# Mutational analysis of an antibody Fv designed against a Shewanella DUF5666 protein

The target was a DUF5666 domain-containing protein from an unclassified Shewanella.

Target sequence: MKKLIKNTAIIITSSLIYLSSSAIAAEIEGVISSVDNQQQTIEIHNTKLLVDNRTRIENSRMNFSDLRPGMYVEVDYIYLNNKLVATEIDLDD

Starting Fv, numbered sequentially along each chain: VH: EVQLVESGGGLVQPGGSLRLSCAASGYTFTSYFINWVRQAPGKGLEWVGWIYPAAAVSTYAADFKRRFTFSLDTSKSTAYLQMNSLRAEDTAVYYCAKEPDPDSPFGSYLDVWGQGTLVTVSS VL: DIQLTQSPSSLSASVGDRVTITCSASQDIRNALNWYQQKPGKAPKVLIYFADTLESGVPSRFSGSGSGTDFTLTISSLQPEDFATYYCQQSFSFPPTFGQGTKVEIK

Here is the predicted structure of the unmutated complex.
Amino acid sequence: MKKLIKNTAIIITSSLIYLSSSAIAAEIEGVISSVDNQQQTIEIHNTKLLVDNRTRIENSRMNFSDLRPGMYVEVDYIYLNNKLVATEIDLDD
Amino acid sequence: EVQLVESGGGLVQPGGSLRLSCAASGYTFTSYFINWVRQAPGKGLEWVGWIYPAAAVSTYAADFKRRFTFSLDTSKSTAYLQMNSLRAEDTAVYYCAKEPDPDSPFGSYLDVWGQGTLVTVSS
Amino acid sequence: DIQLTQSPSSLSASVGDRVTITCSASQDIRNALNWYQQKPGKAPKVLIYFADTLESGVPSRFSGSGSGTDFTLTISSLQPEDFATYYCQQSFSFPPTFGQGTKVEIK
Repeated sequence: MKKLIKNTAIIITSSLIYLSSSAIAAEIEGVISSVDNQQQTIEIHNTKLLVDNRTRIENSRMNFSDLRPGMYVEVDYIYLNNKLVATEIDLDD
Repeated sequence: EVQLVESGGGLVQPGGSLRLSCAASGYTFTSYFINWVRQAPGKGLEWVGWIYPAAAVSTYAADFKRRFTFSLDTSKSTAYLQMNSLRAEDTAVYYCAKEPDPDSPFGSYLDVWGQGTLVTVSS
Repeated sequence: DIQLTQSPSSLSASVGDRVTITCSASQDIRNALNWYQQKPGKAPKVLIYFADTLESGVPSRFSGSGSGTDFTLTISSLQPEDFATYYCQQSFSFPPTFGQGTKVEIK
């Protein structure tokens, strides 16, 4: 499982913080436990993530309708106000 | 008043490069997705990509991801589109447009558009 | 990518006519369809989002309907200022895509 809060650019990094934890991109990895067709969400580890036209799935080979409970995925997401929005979803076998 | 203003368009030769600017005002620049959309003369609309300024995360349509790069200057509330290896088919008006308030349950339509900037790629 | 096909490609109508424009998606996109108006020389302007929600400040003669694959934009009584090209756009799946446009001309 990879869940990192990351920020903008790669620069000299020893003590320099580019991260804003309130608006940070992160990753989650796991099995999809549920898919909510009405809300267009998937759930991983009790975390709901919105999937829409901002979400690239399997390098554009899939869309939301192809996602199923039981799939193991790596999801990049952003925190957008009160929502988690998936930006990329990759199936990991 | 929420406003987006594009600039930096012009005439460029094939293989050349150009950087477009999208200056935003009237809202919190970092809180909203900025999309780029282009329109070839007499043609329809084509999505280029988006950038989310707060996280500096961006995504491109497949046709552009090798030649186009988004960047930001948050101190100027400005997004940039760097275009490289330009081709004649890149001739278009380029718009930047923002997505709505993050509290919207449907955050993928484009509620405010700039006026556009014309890029002409001609030899 | 999800293709959106608008019909007709162009039309002419008189002031006061009811105008109907359709948008057909290559697959089910639920309600995730937006409509934009573009006047000559201007940027597009959103009219309707999520199939049937009217954007603030848009005249009530505009309405949208549909779900799944078939969507309709209706102008109940065409006005001279409605001369424009209309685009549908899907927001269901990456990448976002637009219909080819419908040009509305006033007789």

All structures and binding effects described here were predicted computationally, and none was measured.

## 1. VH S31D

The mutation S31D in CDR-H1 came out level in the prediction, leaving the starting Fv as the reference. Serine and aspartate both only grazed target Leu80, so the added charge had no evident partner. Elsewhere, VL Arg30 gained a hydrogen bond to target Gln40, without apparent benefit.

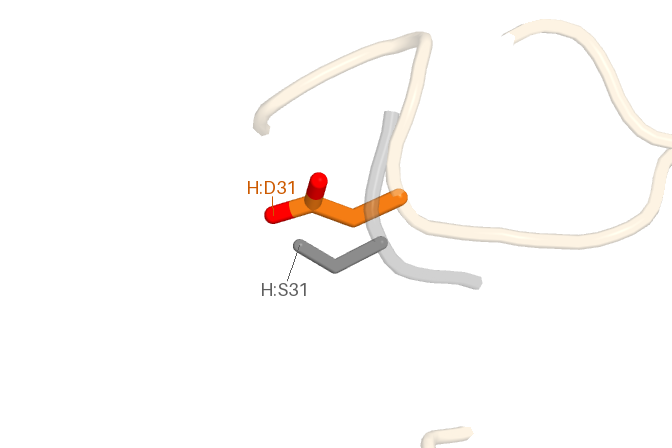
VH S31D, with the old side chain gray and the new one orange; target residues, blue in close-ups, are here too distant to be drawn. Dashes in these pictures mark polar contacts in a single prediction; the discussion ignores those that don't recur across predictions.

## 2. VH A55Q

With A55Q in CDR-H2, the prediction was essentially unchanged. Alanine had brushed target Ala25 and Ile78, whereas the longer glutamine packed against Ile78 and Tyr79 and hydrogen-bonded to the Tyr79 backbone. VH Val57 also met target Ile78. These extra contacts brought no clear advantage, and the mutation was not kept.

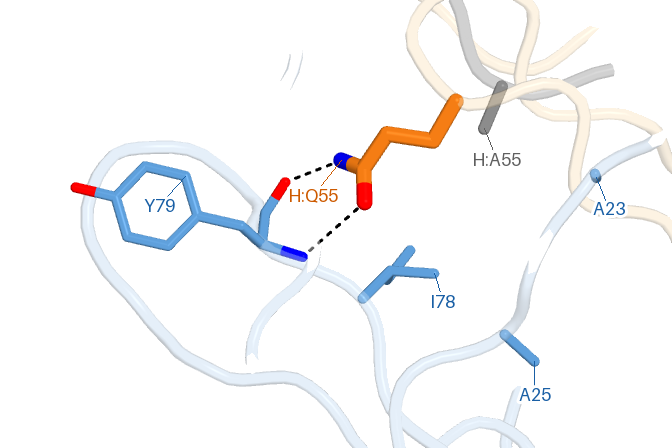
VH A55Q beside target Ala23, Ala25, Ile78 and Tyr79.

## 3. VH S104D

The CDR-H3 mutation S104D roughly tied with the reference and was set aside. Serine had lain just within reach of target Lys83. An aspartate might be expected to pair with that lysine, but the model showed a hydrogen bond from the VH Asp104 backbone and no salt bridge.

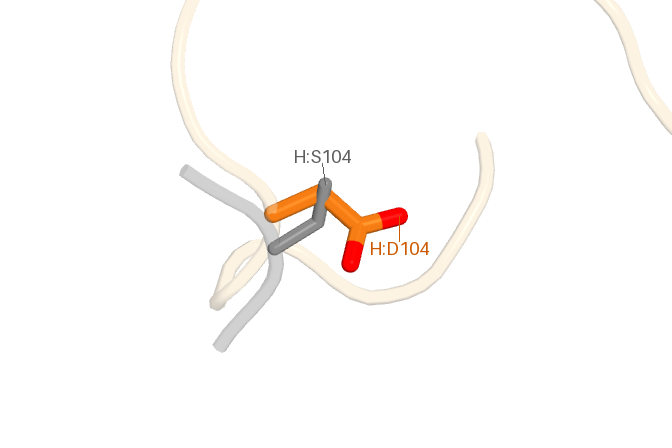
VH S104D, with no target residue near enough to be drawn.

## 4. VH A54G and D103E

Combining A54G in CDR-H2 with D103E in CDR-H3 put the design ahead in the prediction, and it became the reference. VH position 54 exchanged a marginal contact with target Ala23 for one with Ile24. VH Asp103 had skimmed target Asn81 and Lys83, while glutamate skimmed only Lys83. VL Phe92 newly packed against target Asn63.

Glycine frees the backbone and glutamate carries its charge farther out, so the loops may have settled differently. The faint direct contacts did not explain the gain, however, and neither mutation could be credited alone.

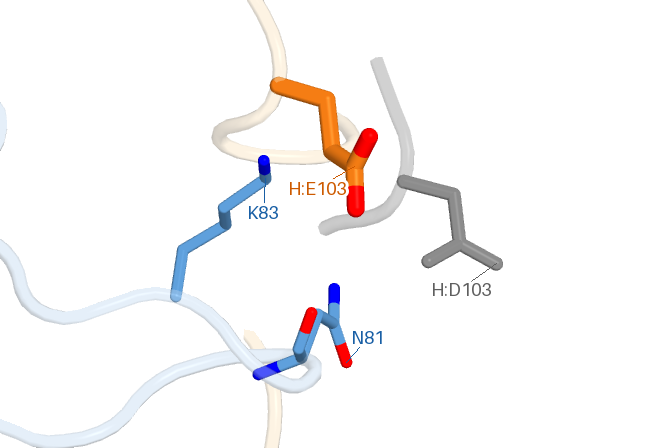
VH D103E near target Asn81 and Lys83, with the old binder superimposed on the new pose.

## 5. VL F94Q

F94Q in CDR-L3 fell far behind the reference in the prediction. The phenylalanine ring had rested against target Asn53, Thr55 and Arg56; with glutamine, the complex could not be modelled reliably. Although these target loop residues are polar, their carbon atoms and peptide planes can support a flat ring, an arrangement that a flexible amide probably could not reproduce.

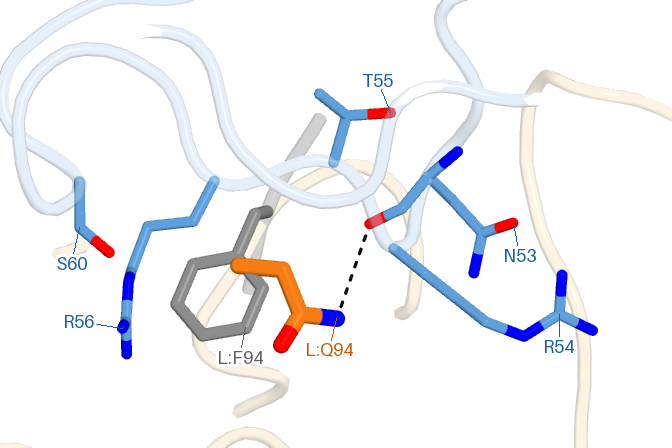
VL F94Q with target Asn53, Arg54, Thr55, Arg56 and Ser60.

## 6. VH Y52F

The design carrying Y52F in CDR-H2 came out ahead and became the reference, retaining VH A54G and D103E. Tyrosine had packed against target Ile78 and Leu80 and hydrogen-bonded to the backbone of Tyr79. Phenylalanine kept the packing and gave up the bond. The ring therefore seemed to be what mattered on this hydrophobic strand, where the hydroxyl may not have repaid the cost of shedding its water.

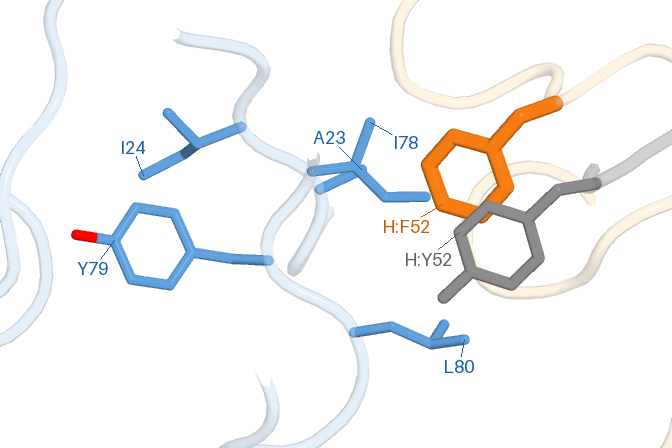
VH Y52F among target Ala23, Ile24, Ile78, Tyr79 and Leu80.

## 7. VL F94I

The prediction placed F94I in CDR-L3 far behind the reference. In place of the ring's contacts with target Asn53, Thr55 and Arg56, isoleucine leaned on Arg54 and made a backbone hydrogen bond to Ser60. VH Thr59 gained packing with target Arg56, and VH Pro105 with target Gln40 and Leu50. Meanwhile, VH Gly107 lost its backbone hydrogen bond to target Asp52, and VL Ser91 its packing with target Asn53. Such widespread changes suggested a shifted interface, in which a branched hydrophobic residue could not stand in for the ring.

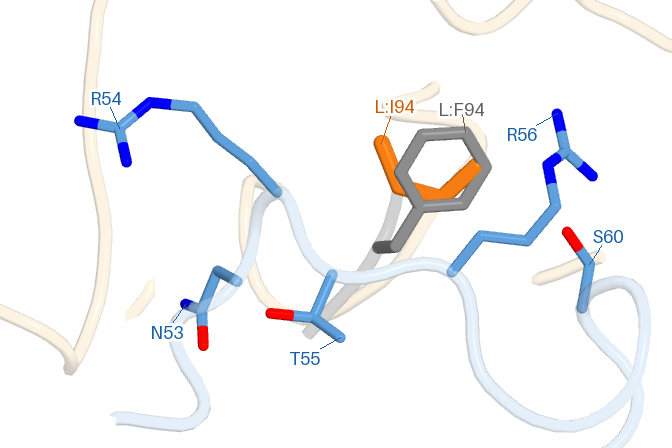
VL F94I beside target Asn53 to Arg56 and Ser60.

## 8. VH F106H and S108D

Together, F106H and S108D in CDR-H3 left the design far behind in the prediction. VH Phe106 had covered target Gln38, Gln39 and Gln40, but histidine made no lasting contact. VH Ser108 had lightly touched target Asp52, Asn53 and Arg54; aspartate packed against Asn53, and the bond from VH Gly107 to target Asp52 disappeared. Lost aromatic packing or a carboxylate near Asp52 could each have been costly, but their effects were not separable.

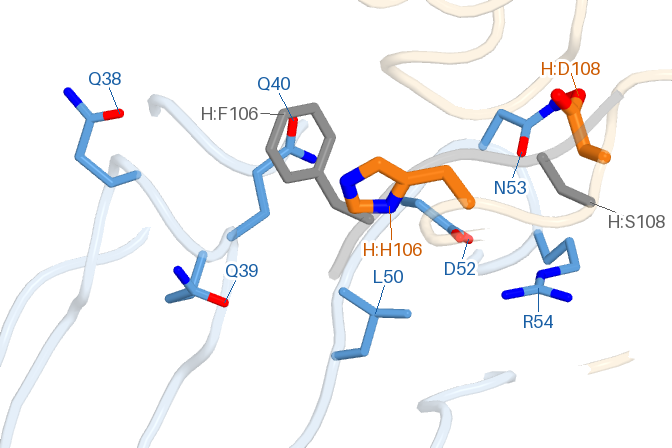
VH F106H and S108D with target Gln38 to Gln40, Leu50 and Asp52 to Arg54.

## 9. VH T30A

T30A in CDR-H1 made little difference to the prediction and was not carried forward. Neither threonine nor alanine engaged the target consistently, as befits a peripheral position. VL Arg30 picked up packing with target Phe64, to no clear effect.

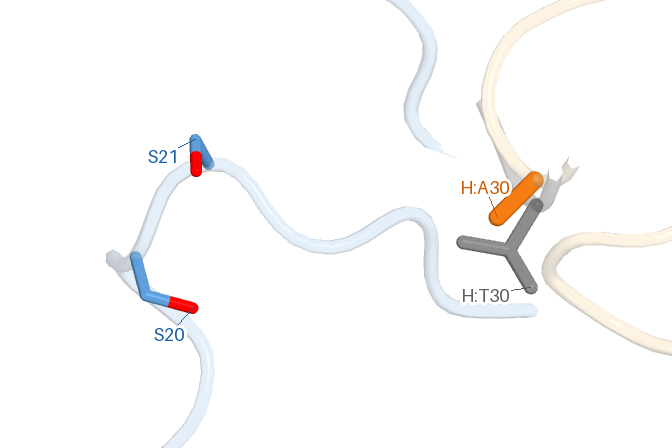
VH T30A with target Ser20 and Ser21.

## 10. VL S93D

Introducing S93D into CDR-L3 put the design behind the reference. Serine had made glancing contacts with target Asp52, Asn53 and Asn63. Aspartate packed against Asn63, while VH Phe106 lost its contact with target Gln40. That loss, or repulsion from target Asp52, may have outweighed the new packing.

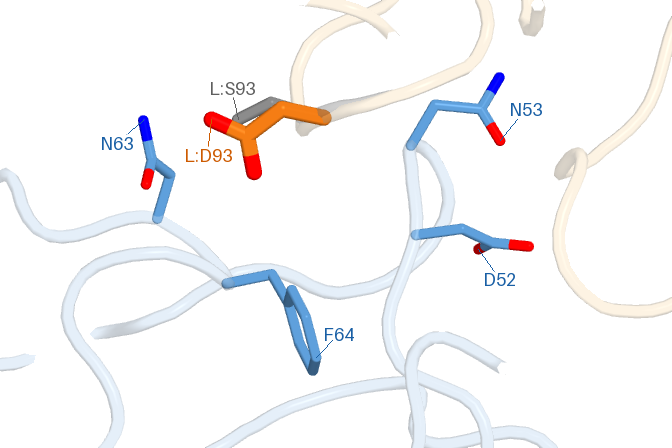
VL S93D near target Asp52, Asn53, Asn63 and Phe64.

## 11. VH S108Y

The CDR-H3 mutation S108Y came out behind in the prediction. Tyrosine pressed against target Asn53 and Arg54, which serine had only brushed. However, VH Gly107 no longer bonded to target Asp52, and VL Ser91 no longer packed against target Asn53. The large ring appeared to make its contacts at its neighbours' expense.

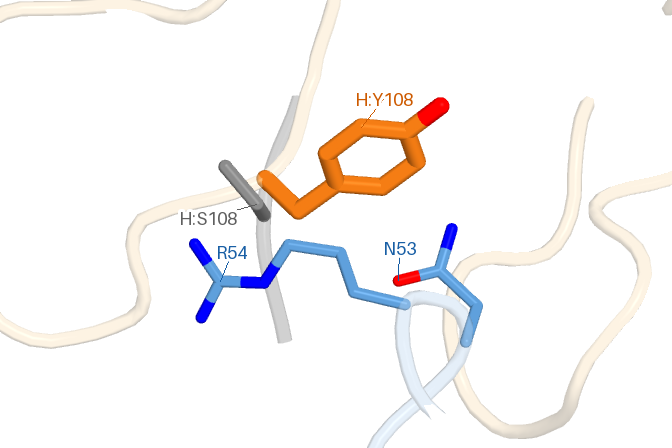
VH S108Y beside target Asn53 and Arg54.

## 12. VH A55S and VL F94P

A design pairing A55S in CDR-H2 with F94P in CDR-L3 finished far behind the reference. VH Ala55 had scarcely reached target Ala25, whereas VL Phe94 had packed against target Asn53, Thr55 and Arg56. No dependable binding geometry emerged for the new pair. The earlier results at VL position 94 made proline the likelier cause, although the serine was never tested alone.

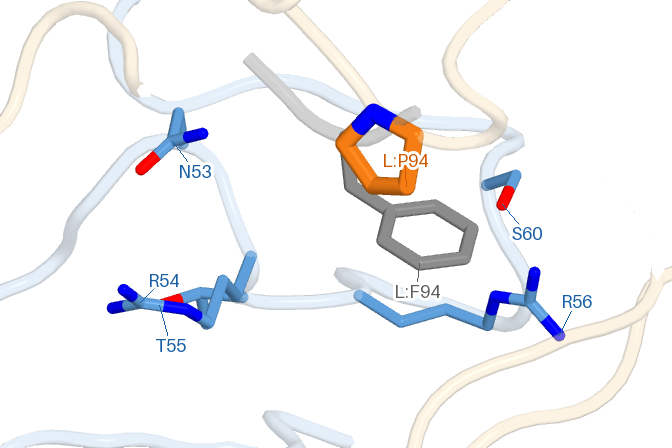
VL F94P with target Asn53 to Arg56 and Ser60.

## 13. VH P105L

With P105L in CDR-H3, the design fell behind in the prediction. Leucine packed against target Gln39 as proline had, but the backbone bond from VH Gly107 to target Asp52 was lost. Because proline restricts backbone rotation, it may have helped to hold the loop in a suitable shape.

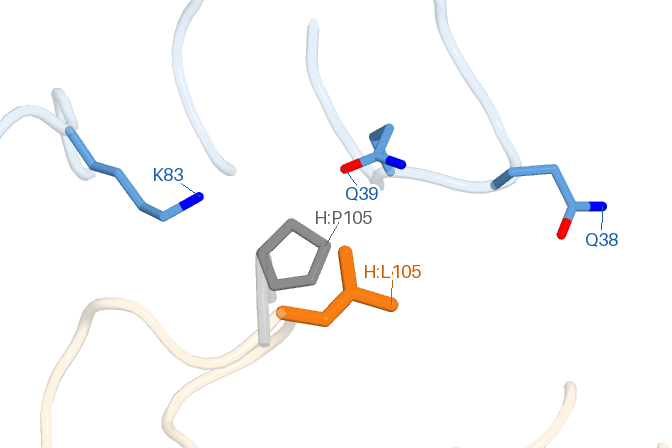
VH P105L near target Gln38, Gln39 and Lys83.

## 14. VH W50E and F52I

The CDR-H2 mutations W50E and F52I jointly came out far behind. In the reference, VH Trp50 lay against target Thr87, and VH Phe52 against target Ile78 and Leu80. The mutant could not be placed on the target with confidence. Replacing both rings with a charged and a branched side chain plausibly removed much of the packing on these strands, but the share of each mutation remained unknown.

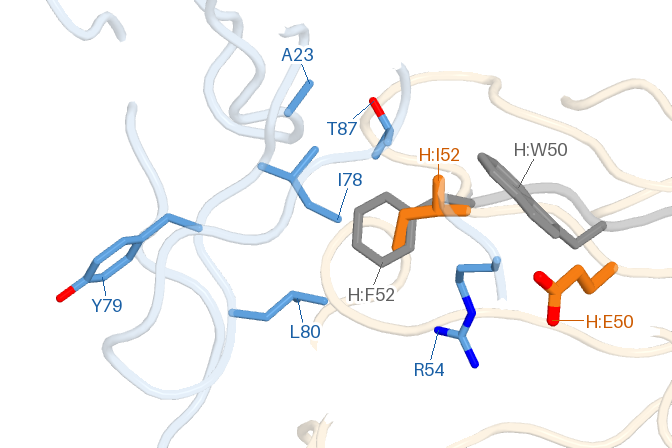
VH W50E and F52I with target Ala23, Arg54, Ile78 to Leu80 and Thr87.

## 15. VL F94Y

F94Y in CDR-L3 dropped the design far behind in the prediction. Tyrosine adds only a hydroxyl to the ring that had rested on target Asn53, Thr55 and Arg56, yet no trustworthy complex was obtained. Aromaticity alone was evidently insufficient. The ring tip may have lacked room or a polar partner, although there were no reliable new contacts to confirm this.

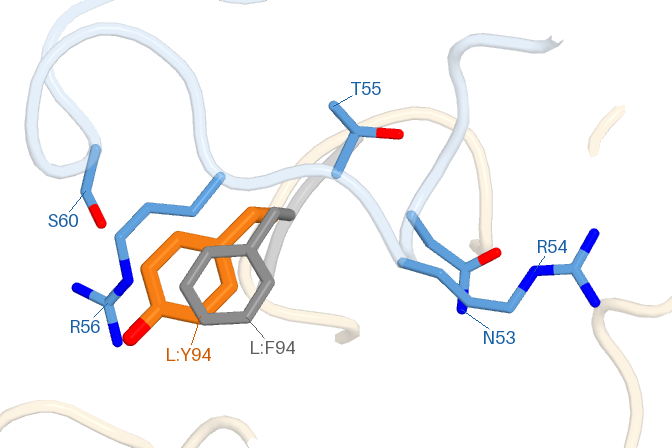
VL F94Y superimposed on the earlier design's pose, with target Asn53 to Arg56 and Ser60.

## 16. VH S108H

The prediction put S108H in CDR-H3 far behind the reference. Where serine had made only slight contacts, histidine both packed against and hydrogen-bonded to target Asp52. VH Val57 gained packing with target Ile78, and VL Phe94 with target Arg54, but VH Gly107 lost its bond to Asp52. Aspartate, tyrosine and histidine at VH position 108 all accompanied this loss, suggesting that the loop sat best with a small residue here.

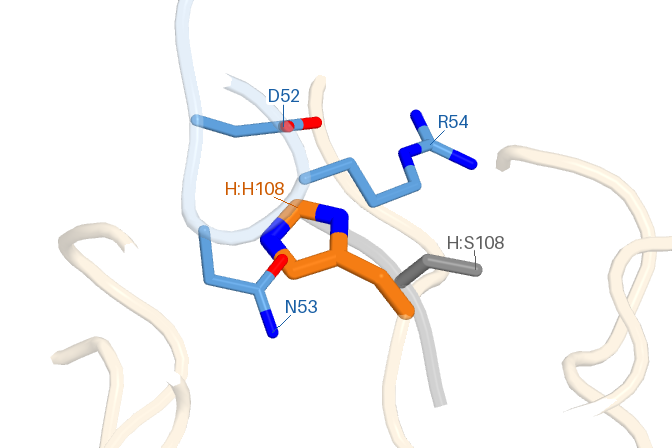
VH S108H beside target Asp52, Asn53 and Arg54.

## 17. VL P96Y

The design with P96Y in CDR-L3 ended far behind in the prediction. Proline had fitted against target Asn53, whereas the tyrosine mutant had no well-defined position on the target. A bulky ring may have crowded a site shared with VL Ser91 and Phe94, or the loss of proline may have reshaped the loop.

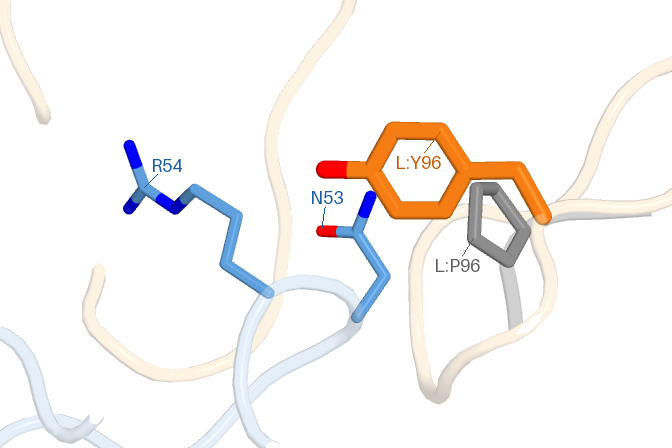
VL P96Y superimposed on the earlier design's pose, with target Asn53 and Arg54.

## 18. VL N31K

N31K in CDR-L1 came out ahead in the prediction and was adopted into the reference. Neither asparagine nor lysine held a stable contact with the target. Elsewhere, VH Glu103 gained packing with target Asn81, and VL Arg30 a hydrogen bond to target Ser65. Packing was lost between VH Phe33 and target Leu80 and between VH Phe106 and target Gln40, as was the bond from VH Gly107 to target Asp52.

These exchanges did not clearly explain the gain, though long-range attraction to the acidic target was one possibility. They did show that the Gly107 bond was dispensable, so its loss alone was unlikely to account for the earlier setbacks.

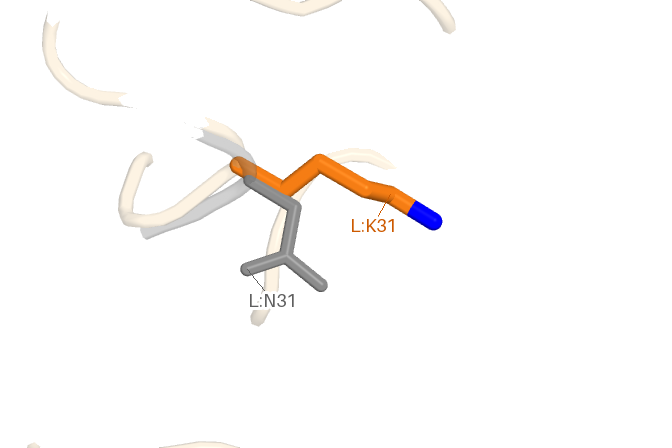
VL N31K, with no target residue close enough to be shown.

## The final design and what the target favored

The best design carried VH Y52F, A54G and D103E together with VL N31K. It came out far ahead of the starting Fv in the prediction, with an interface modelled at moderate confidence.

Final sequence: VH: EVQLVESGGGLVQPGGSLRLSCAASGYTFTSYFINWVRQAPGKGLEWVGWIFPGAAVSTYAADFKRRFTFSLDTSKSTAYLQMNSLRAEDTAVYYCAKEPDPESPFGSYLDVWGQGTLVTVSS VL: DIQLTQSPSSLSASVGDRVTITCSASQDIRKALNWYQQKPGKAPKVLIYFADTLESGVPSRFSGSGSGTDFTLTISSLQPEDFATYYCQQSFSFPPTFGQGTKVEIK

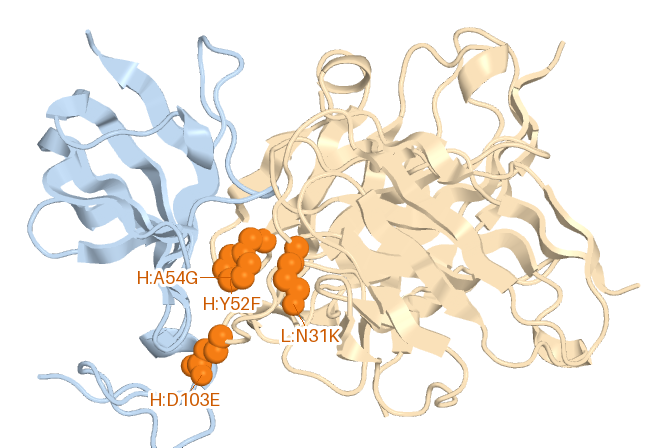
The whole final complex, with the target pale blue, the binder pale orange and the side chains that differ from the start as orange spheres.

The predictions favored a binder that engaged two main surfaces. On the target loop from Asn53 to Arg56, they called for phenylalanine at VL 94 and proline at VL 96, with VL Ser91 also contacting Asn53. Small, neutral serines were preferred nearby at VL 93 and VH 108. VH Glu99 formed a salt bridge with target Arg54, and the VH Tyr60 backbone bonded to target Arg56, although neither position was varied.

On the target strands bearing Ile78, Leu80 and Thr87, the favored design relied on nonpolar packing from VH Phe33, Trp50, Phe52 and Pro102, with phenylalanine preferred to tyrosine at position 52. Polar side chains completed the rim: VH Glu103 bonded to target Asn81 and Asn82, VL Gln27 to target Asn63, and VL Arg30 to target Asn37 and Ser65. Proline at VH 105, lysine at VL 31 and the pair of VH Gly54 and Glu103 were also favored, for less certain reasons.

The predictions disfavored every tested replacement of VL Phe94, even tyrosine, along with bulky rings at VL 96 or VH 108 and aspartate at VL 93. The double mutations that replaced VH Phe106, or VH Trp50 and Phe52, also fared poorly. Overall, preserving the close fit around target Asn53 appeared to matter more for predicted binding than adding contacts.